A helix-borne phenylalanine sat in the middle of the site on this target, the holo-[acyl-carrier-protein] synthase of Leptospiraceae. Other aromatic and aliphatic side chains lay beside it, with charged residues around them.

Target sequence: MKIRVGNDLIENSRISEVYTKFGKKFLEKVFTEIEIDYCLGKKDPIPHLAARFCCKEAFIKAIDLPDGVALDFREIELTGNHFGKKYIKLTGKADFYFREQGFEEITVSITHTENYANAVILLYGKES

Starting nanobody (VHH): EVQLVESGGGLVQAGGSLRLSCVASGIILRNGIHAWYRQPPGNERDWVATILRSVILYADSVKGRFTVSRDNAKNTLYLQMNSLEPEDTATYYCWDHELEIWGQGTLVTVSS

The two are predicted to dock like this:
Amino acid sequence: MKIRVGNDLIENSRISEVYTKFGKKFLEKVFTEIEIDYCLGKKDPIPHLAARFCCKEAFIKAIDLPDGVALDFREIELTGNHFGKKYIKLTGKADFYFREQGFEEITVSITHTENYANAVILLYGKES
Amino acid sequence: EVQLVESGGGLVQAGGSLRLSCVASGIILRNGIHAWYRQPPGNERDWVATILRSVILYADSVKGRFTVSRDNAKNTLYLQMNSLEPEDTATYYCWDHELEIWGQGTLVTVSS
């Protein structure tokens, strides 16, 4: 069993400051339409945006990328089923490297408070 | 004391490349919001790029030609400038958003 972990923590104010200054330019660089629609539907979008930002960072920390390779954050999407369970959907290079390294499953947990957001991601696969 | 010190400016022909550095002391760049700005001669200071963690936003005028990177071990922010045009001639400044401080600037001159 091959297991990798990624963890990320960010101040909600960091997200608030960049969102306030750059608006749509920031949102469309980092988040998918599904993520944007979900977060902007909340009374306070910032903690939800921050949690999704953490998901992308946590995945990047968990995956073993070659030097010089950067991922598009929109390739790492936090989404959910109709029961409200959260899961990660991968596309593009994120999906390619995930599969190439022999990983088969991802689990994710997010949390946020008034001031902070956090995400933990586990990647599972078979030993090569 | 917090300082940002830019370097790497100089004279370059159109189509050329330069890499600018911003060495920080008194702060750790990895967890802040930092930016590159430039001030063309006789003009206002213009936004070039902003970095938060691994997310980088670019002004439309430099997108595809300029690349920001950060070396956490050296606490240094870089601006790689390719395909330079005479309109890129400016003094380039590093900026820390939280402390609202500027570096001293480094001059880039792009000749035809």

That central residue was the target's Phe53, contacted by the nanobody's CDR2. Numbering runs sequentially along each chain rather than by an antibody scheme, and every mutation is in the binder. All the structures and binding outcomes here were computed, and none was measured. Each candidate was built on and compared with the current lead, initially the starting nanobody.

## Candidate 1: L52E+S54W

In CDR2, Leu52 rested against the target's Val18 and Phe53, while Ser54 hydrogen-bonded to target Glu57 and touched Phe73. Predicted affinity fell sharply with L52E+S54W. The complex could not be modelled reliably, so the new contacts were unknown. A charge in a hydrophobic spot or an oversized ring could have been responsible.

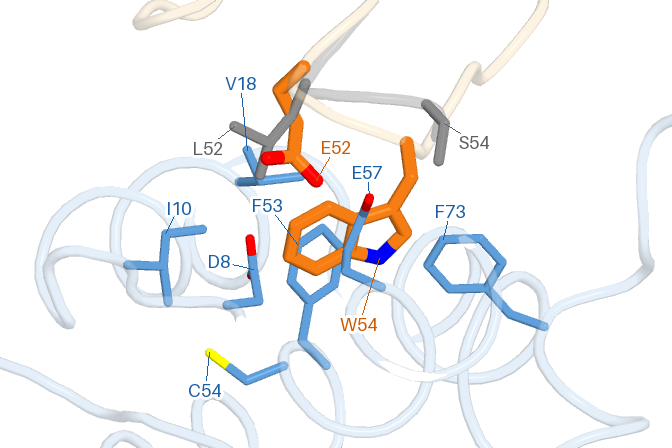
L52E+S54W laid onto the earlier pose near target Val18, Phe53, Glu57 and Phe73, with old side chains gray, new ones orange and target residues blue. Each close-up shows one of several predicted models, with close polar atoms joined by dashes; the text counts only contacts that most of the models share.

## Candidate 2: R53G

Arg53 of CDR2 formed a salt bridge with the target's Asp8, hydrogen-bonded to its Leu9 backbone and lay along Ile10, Phe53 and Glu57, though near the like-charged Lys61. R53G was expected to be a weaker binder. Glycine only grazed target Glu57, and a new backbone hydrogen bond from binder Ser54 to that residue apparently could not make up the loss.

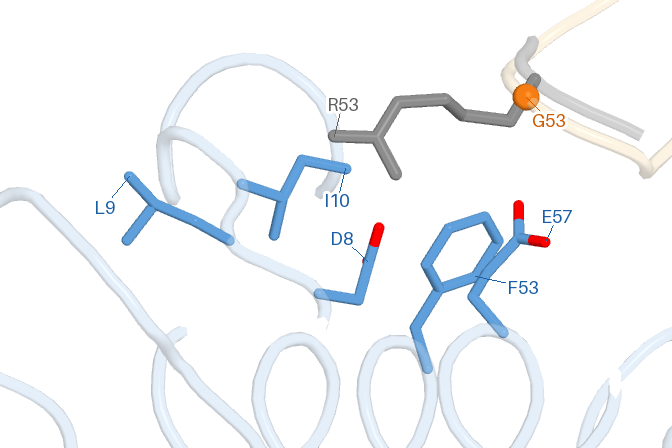
R53G with target Asp8, Leu9, Ile10, Phe53 and Glu57.

## Candidate 3: R53G+H97N

The same arginine mutation was paired with a change at CDR3's His97, which leaned on target Glu17. Predicted binding was reduced. Asn97 hydrogen-bonded to that glutamate, but the arginine's contacts were gone again, probably enough to explain the result.

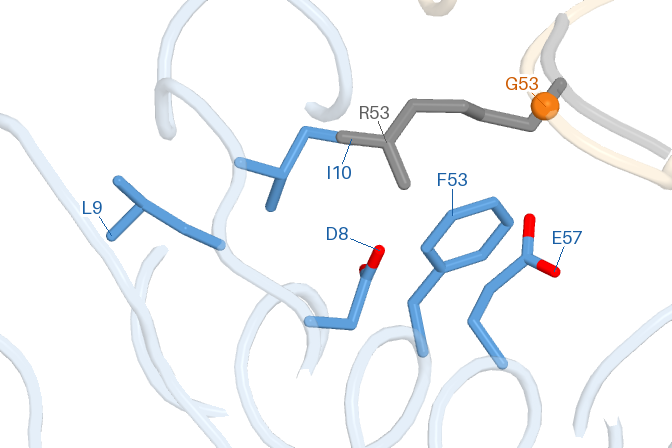
R53G beside target Asp8, Leu9, Ile10, Phe53 and Glu57.

## Candidate 4: T50W+V55Y

Within CDR2, Thr50 touched the target's Phe22, and Val55 sat among its Val30, Phe53 and Phe73. T50W+V55Y was computed to be unfavorable. Trp50 additionally reached target Val18 and Lys21, and Tyr55 reached Lys29. However, binder Tyr37 lost its hydrogen bond to Lys21, and binder Trp47 and Tyr58 lost contact with Lys25. The added bulk may have pushed the framework away.

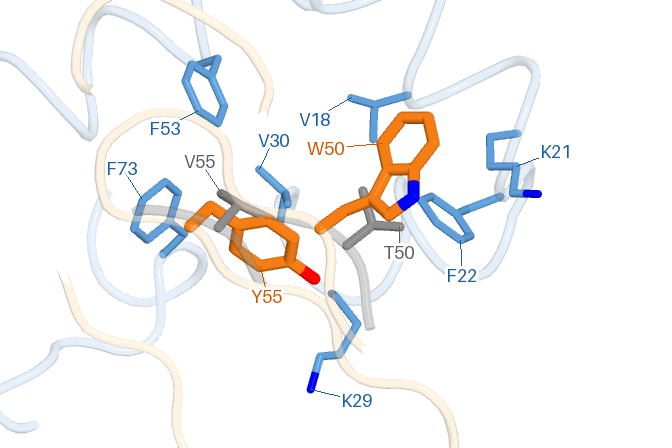
T50W+V55Y among target Val18, Lys21, Phe22, Lys29, Val30, Phe53 and Phe73.

## Candidate 5: T50S

T50S removed just a methyl group from the threonine facing target Phe22. Predicted affinity fell. Serine still touched the ring, so the contacts offered no clear explanation, although the methyl may have made the fit snugger.

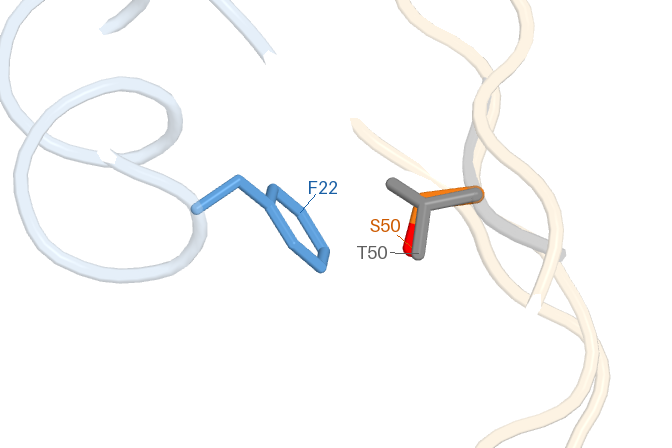
T50S next to target Phe22.

## Candidate 6: I33V

Ile33 in CDR1 lay against the target's Arg14 and Val18. With I33V, predicted binding was improved, and this candidate became the current lead. Valine kept both contacts, while binder Ser54 lost its hydrogen bond to target Glu57. The contacts did not explain the gain, but a shorter branched side chain may have fitted more comfortably against the helix.

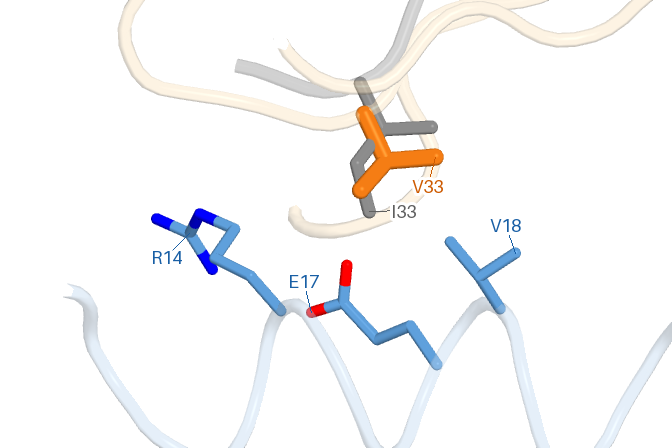
I33V with target Arg14, Glu17 and Val18.

## Candidate 7: T50I+Y58T

This pair changed Thr50, beside target Phe22, and CDR2's Tyr58, whose backbone hydrogen-bonded to target Lys25. The candidate was expected to be a much weaker binder. Both contacts survived, but binder Trp47 came away from target Lys25, and binder Leu52 from Arg14, which it touched in the current lead. That suggested a shift in seating, attributable to either mutation or both.

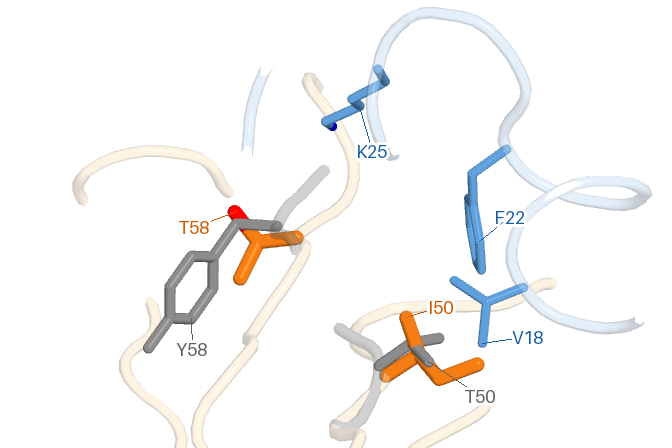
T50I+Y58T near target Val18, Phe22 and Lys25.

## Candidate 8: V55L

V55L lengthened the side chain nestled among target Val30, Phe53 and Phe73. Predicted binding was essentially unchanged, and the mutation was not kept. Leucine also reached target Phe26, while binder Leu57 lost a contact with Lys25. This hydrophobic patch seemed to accommodate either aliphatic residue.

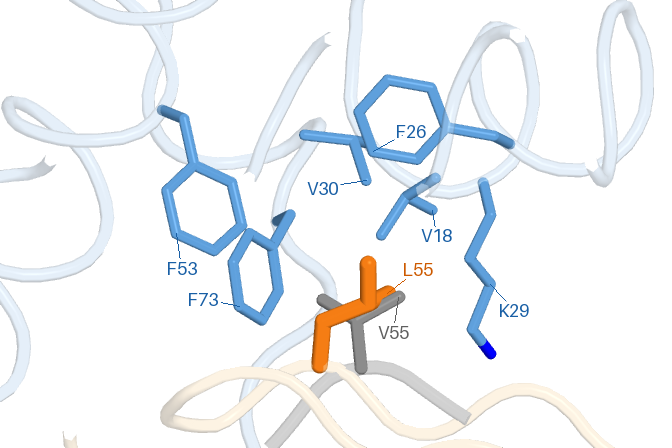
V55L among target Phe26, Val30, Phe53 and Phe73.

## Candidate 9: T50P

Proline replaced Thr50, the neighbor of target Phe22. T50P was computed to be strongly unfavorable. The ring contact remained, but binder Leu52 lost touch with target Arg14. Proline lacks a backbone NH and restricts the chain, so it may have distorted the strand leading into the CDR2 loop.

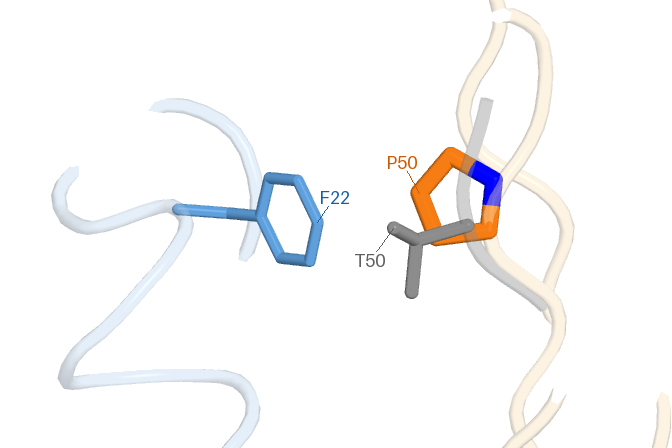
T50P beside target Phe22.

## Candidate 10: S54R

In the current lead, Ser54 only brushed the target's Glu57 and Phe73. S54R left predicted affinity about level and was not carried forward. Arginine formed a salt bridge and a backbone hydrogen bond with target Glu57 and lay against Ile60 and Phe73. The cost of desolvating and ordering a long charged side chain perhaps cancelled those gains.

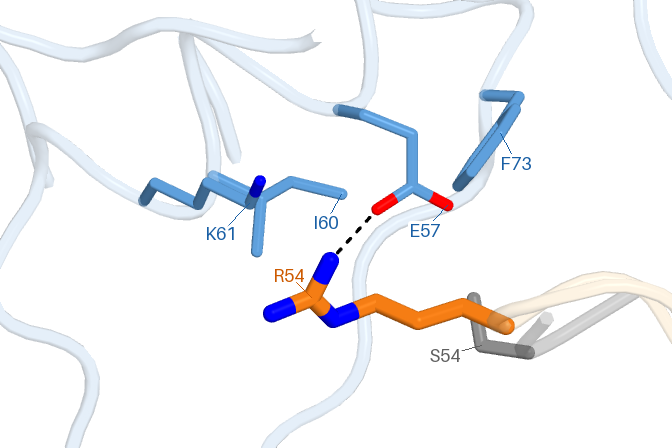
S54R with target Glu57, Ile60, Lys61 and Phe73.

## Candidate 11: I56E+Y58W

Ile56 of CDR2 had only glancing contact with target Lys29, and Tyr58 bonded to target Lys25 through its backbone. For I56E+Y58W, predicted binding was reduced. Glu56 formed no salt bridge with Lys29, and Trp58 kept the backbone bond. The framework's Asp60 lost its salt bridge to target Lys25, a plausible cause that could not be pinned on either mutation.

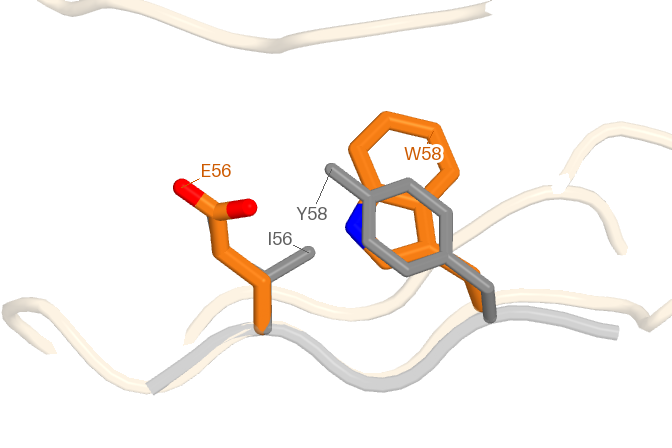
I56E+Y58W, with no target residue close enough to be drawn.

## Candidate 12: G32S+V33A

In CDR1, Gly32 skimmed target Arg14, and Val33 pressed against Arg14 and Val18. Predicted affinity dropped steeply with G32S+V33A. Ser32 added no real contact, and Ala33 hardly reached either target residue. Alanine may have been too small, or the loop may have needed glycine's flexibility.

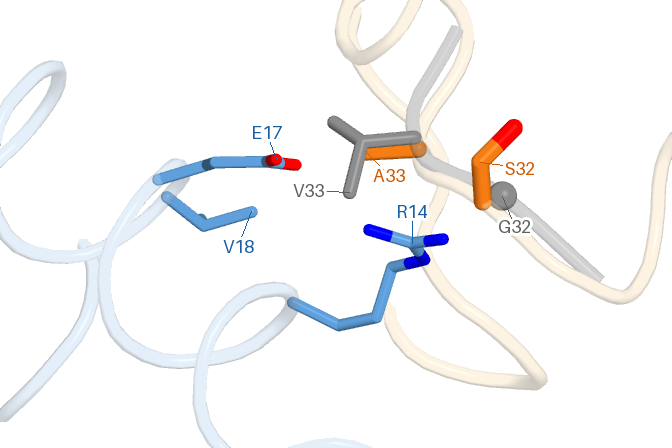
G32S+V33A near target Arg14, Glu17 and Val18.

## Candidate 13: R53G

R53G returned on the Val33 background, where Arg53 made salt bridges to both Asp8 and Glu57 of the target and retained its Leu9, Ile10 and Phe53 contacts. This time the candidate was expected to be a far weaker binder. Glycine left only faint contact with target Phe53 and Glu57, despite new hydrogen bonds from binder Ser54. Losing an arginine paired with both acids plausibly explained the larger penalty.

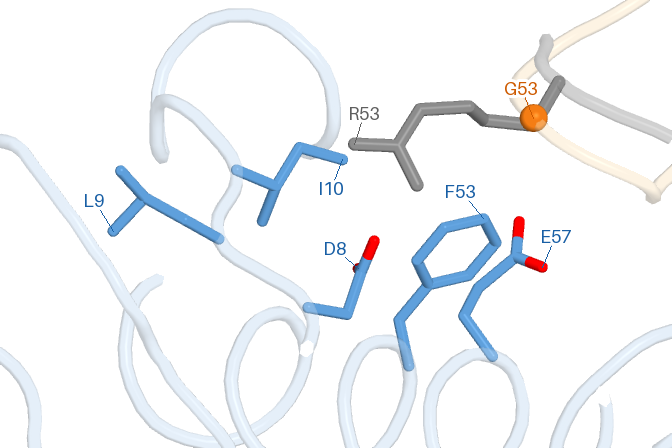
R53G shown against target Asp8, Leu9, Ile10, Phe53 and Glu57.

## Candidate 14: V55L+H97S

Val55 still sat among target Val30, Phe53 and Phe73, while His97 now rested on target Lys21. Predicted affinity rose with V55L+H97S, which became the current lead. Leu55 added target Phe26, and Ser97 hydrogen-bonded to target Glu17. Binder Leu52 also traded target Val18 for Ile10. Since V55L alone had made no difference, the gain probably came from the small hydrogen-bond donor at 97, by itself or together with the leucine.

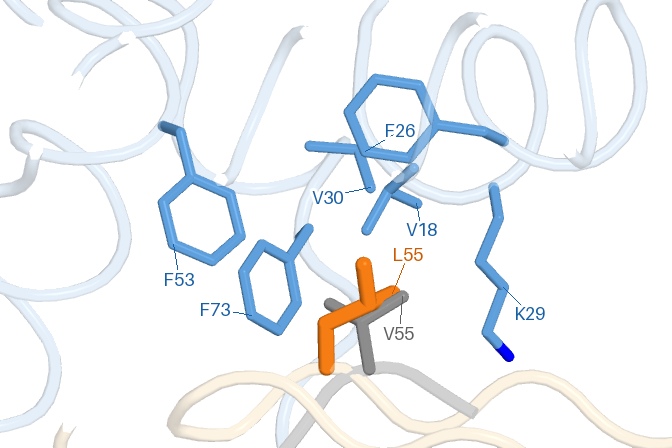
V55L with target Phe26, Val30, Phe53 and Phe73.

## Candidate 15: I56L+S97F

Ile56 remained at the fringe of target Lys29, and Ser97 held its hydrogen bond to target Glu17. After I56L+S97F, predicted binding was about the same, so the current lead stayed. Leu56 was equally peripheral, while Phe97 spread over target Glu17, Lys21 and Phe22. That surface contact may have offset the loss of the serine's hydrogen bond and of the one between binder Asn31 and target Arg14.

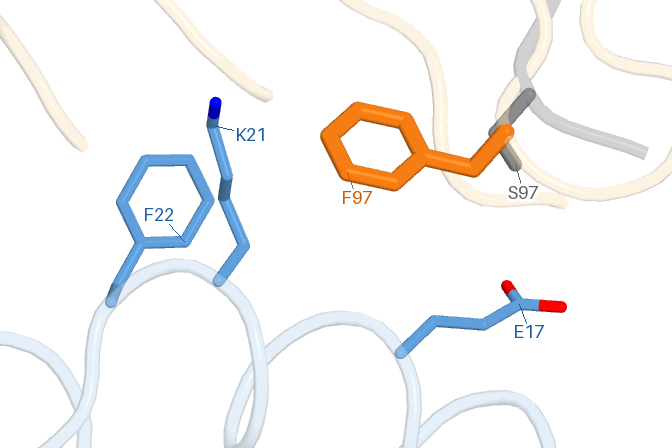
S97F beside target Glu17, Lys21 and Phe22.

## Candidate 16: Y58H

Y58H changed only the residue whose backbone bonded to target Lys25. It was computed to be neutral and was not adopted. Histidine preserved the bond, as was reasonable for an interaction made by the main chain.

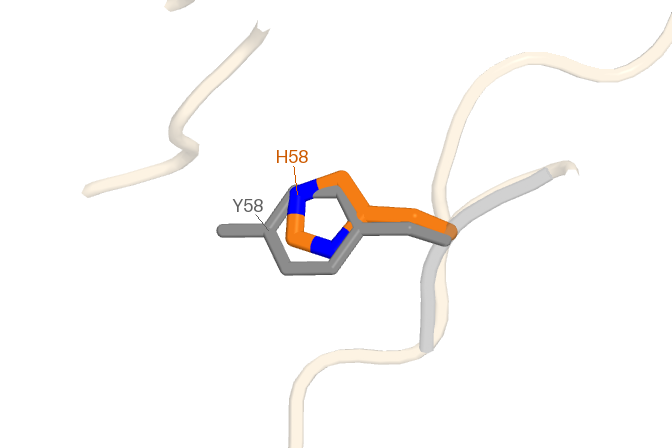
Y58H, with no target residue near enough to be shown.

## Candidate 17: G32Q+S54V

Gly32 lay just within reach of target Arg14. Ser54 now hydrogen-bonded to target Glu57 through both backbone and side chain, and touched Phe73. Predicted binding was greatly reduced by G32Q+S54V. Gln32 gained a hydrogen bond to Arg14, but binder Asn31 lost its own, and Val54 gave up the side-chain bond to Glu57. Losing either the glycine or the hydroxyl could have been costly.

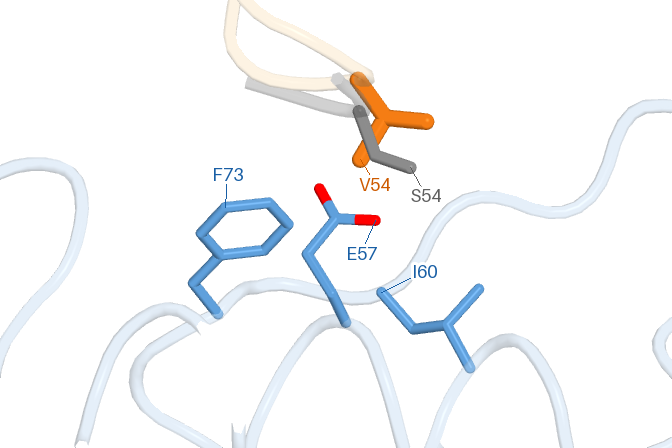
S54V near target Glu57, Ile60 and Phe73.

## Candidate 18: N31L

Asn31 in CDR1 hydrogen-bonded to target Arg14 through its backbone. Predicted affinity held roughly steady with N31L, and the current lead was retained. Leucine made the same bond, suggesting that the side chain mattered little here.

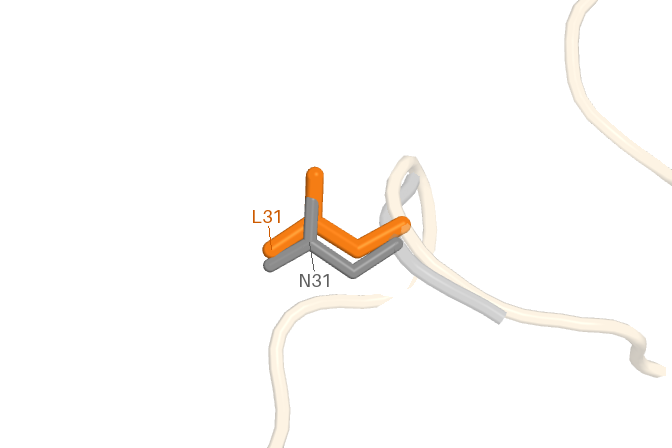
N31L, with no target residue close enough to appear.

## Candidate 19: T50M

T50M put a longer, flexible side chain in place of the threonine against target Phe22. The mutation was computed to be unfavorable. Methionine kept that contact and added target Val18, so the contacts did not account for the decline. Threonine's compact, partly polar shape may simply have suited the space better.

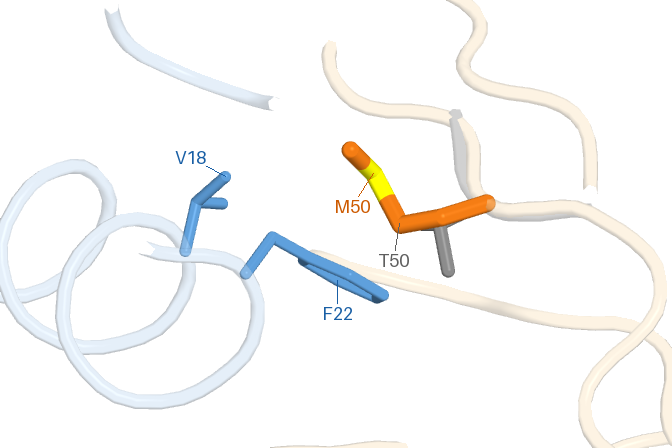
T50M with target Val18 and Phe22.

## What this target wants from a binder

The best design overall was candidate 14, carrying I33V+V55L+H97S. It was expected to be a stronger binder than the starting nanobody, and its interface was modelled with confidence.

Final sequence: EVQLVESGGGLVQAGGSLRLSCVASGIILRNGVHAWYRQPPGNERDWVATILRSLILYADSVKGRFTVSRDNAKNTLYLQMNSLEPEDTATYYCWDSELEIWGQGTLVTVSS

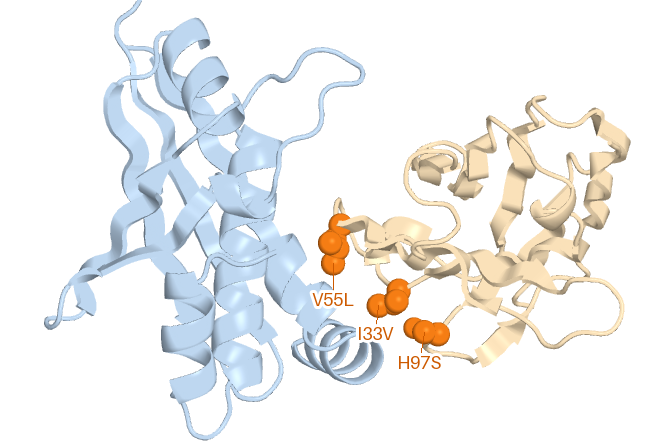
The final complex, with the target pale blue, the binder pale orange and the side chains that differ from the start as orange spheres.

The predictions favored an interface carried by CDR2. Binder Arg53 supplied a long, positive side chain that reached the target's Asp8 and the Leu9 backbone. Around it, Leu52, leucine or valine at 55, and Leu57 covered the target's hydrophobic patch of Ile10, Phe22, Phe26, Val30, Phe53 and Phe73. Threonine was preferred at 50 over every replacement tried, and either serine or arginine at 54 could pair with target Glu57.

Outside CDR2, the predictions favored valine at 33 against target Arg14 and Val18, and serine at 97 facing Glu17, at least alongside Leu55. Binder Glu98 and Asp60 made salt bridges to target Arg14 and Lys25, respectively. Positions 31 and 58 bonded through their backbones and each tolerated a different side chain.

The clearest things to avoid were removing Arg53 and replacing Thr50, especially with proline. Replacing Gly32, introducing a charge at 52 and placing large aromatics at 50, 54 or 55 also looked risky, though these were tried only in pairs. Extra contacts often failed to raise predicted affinity, and both improvements involved making a side chain smaller.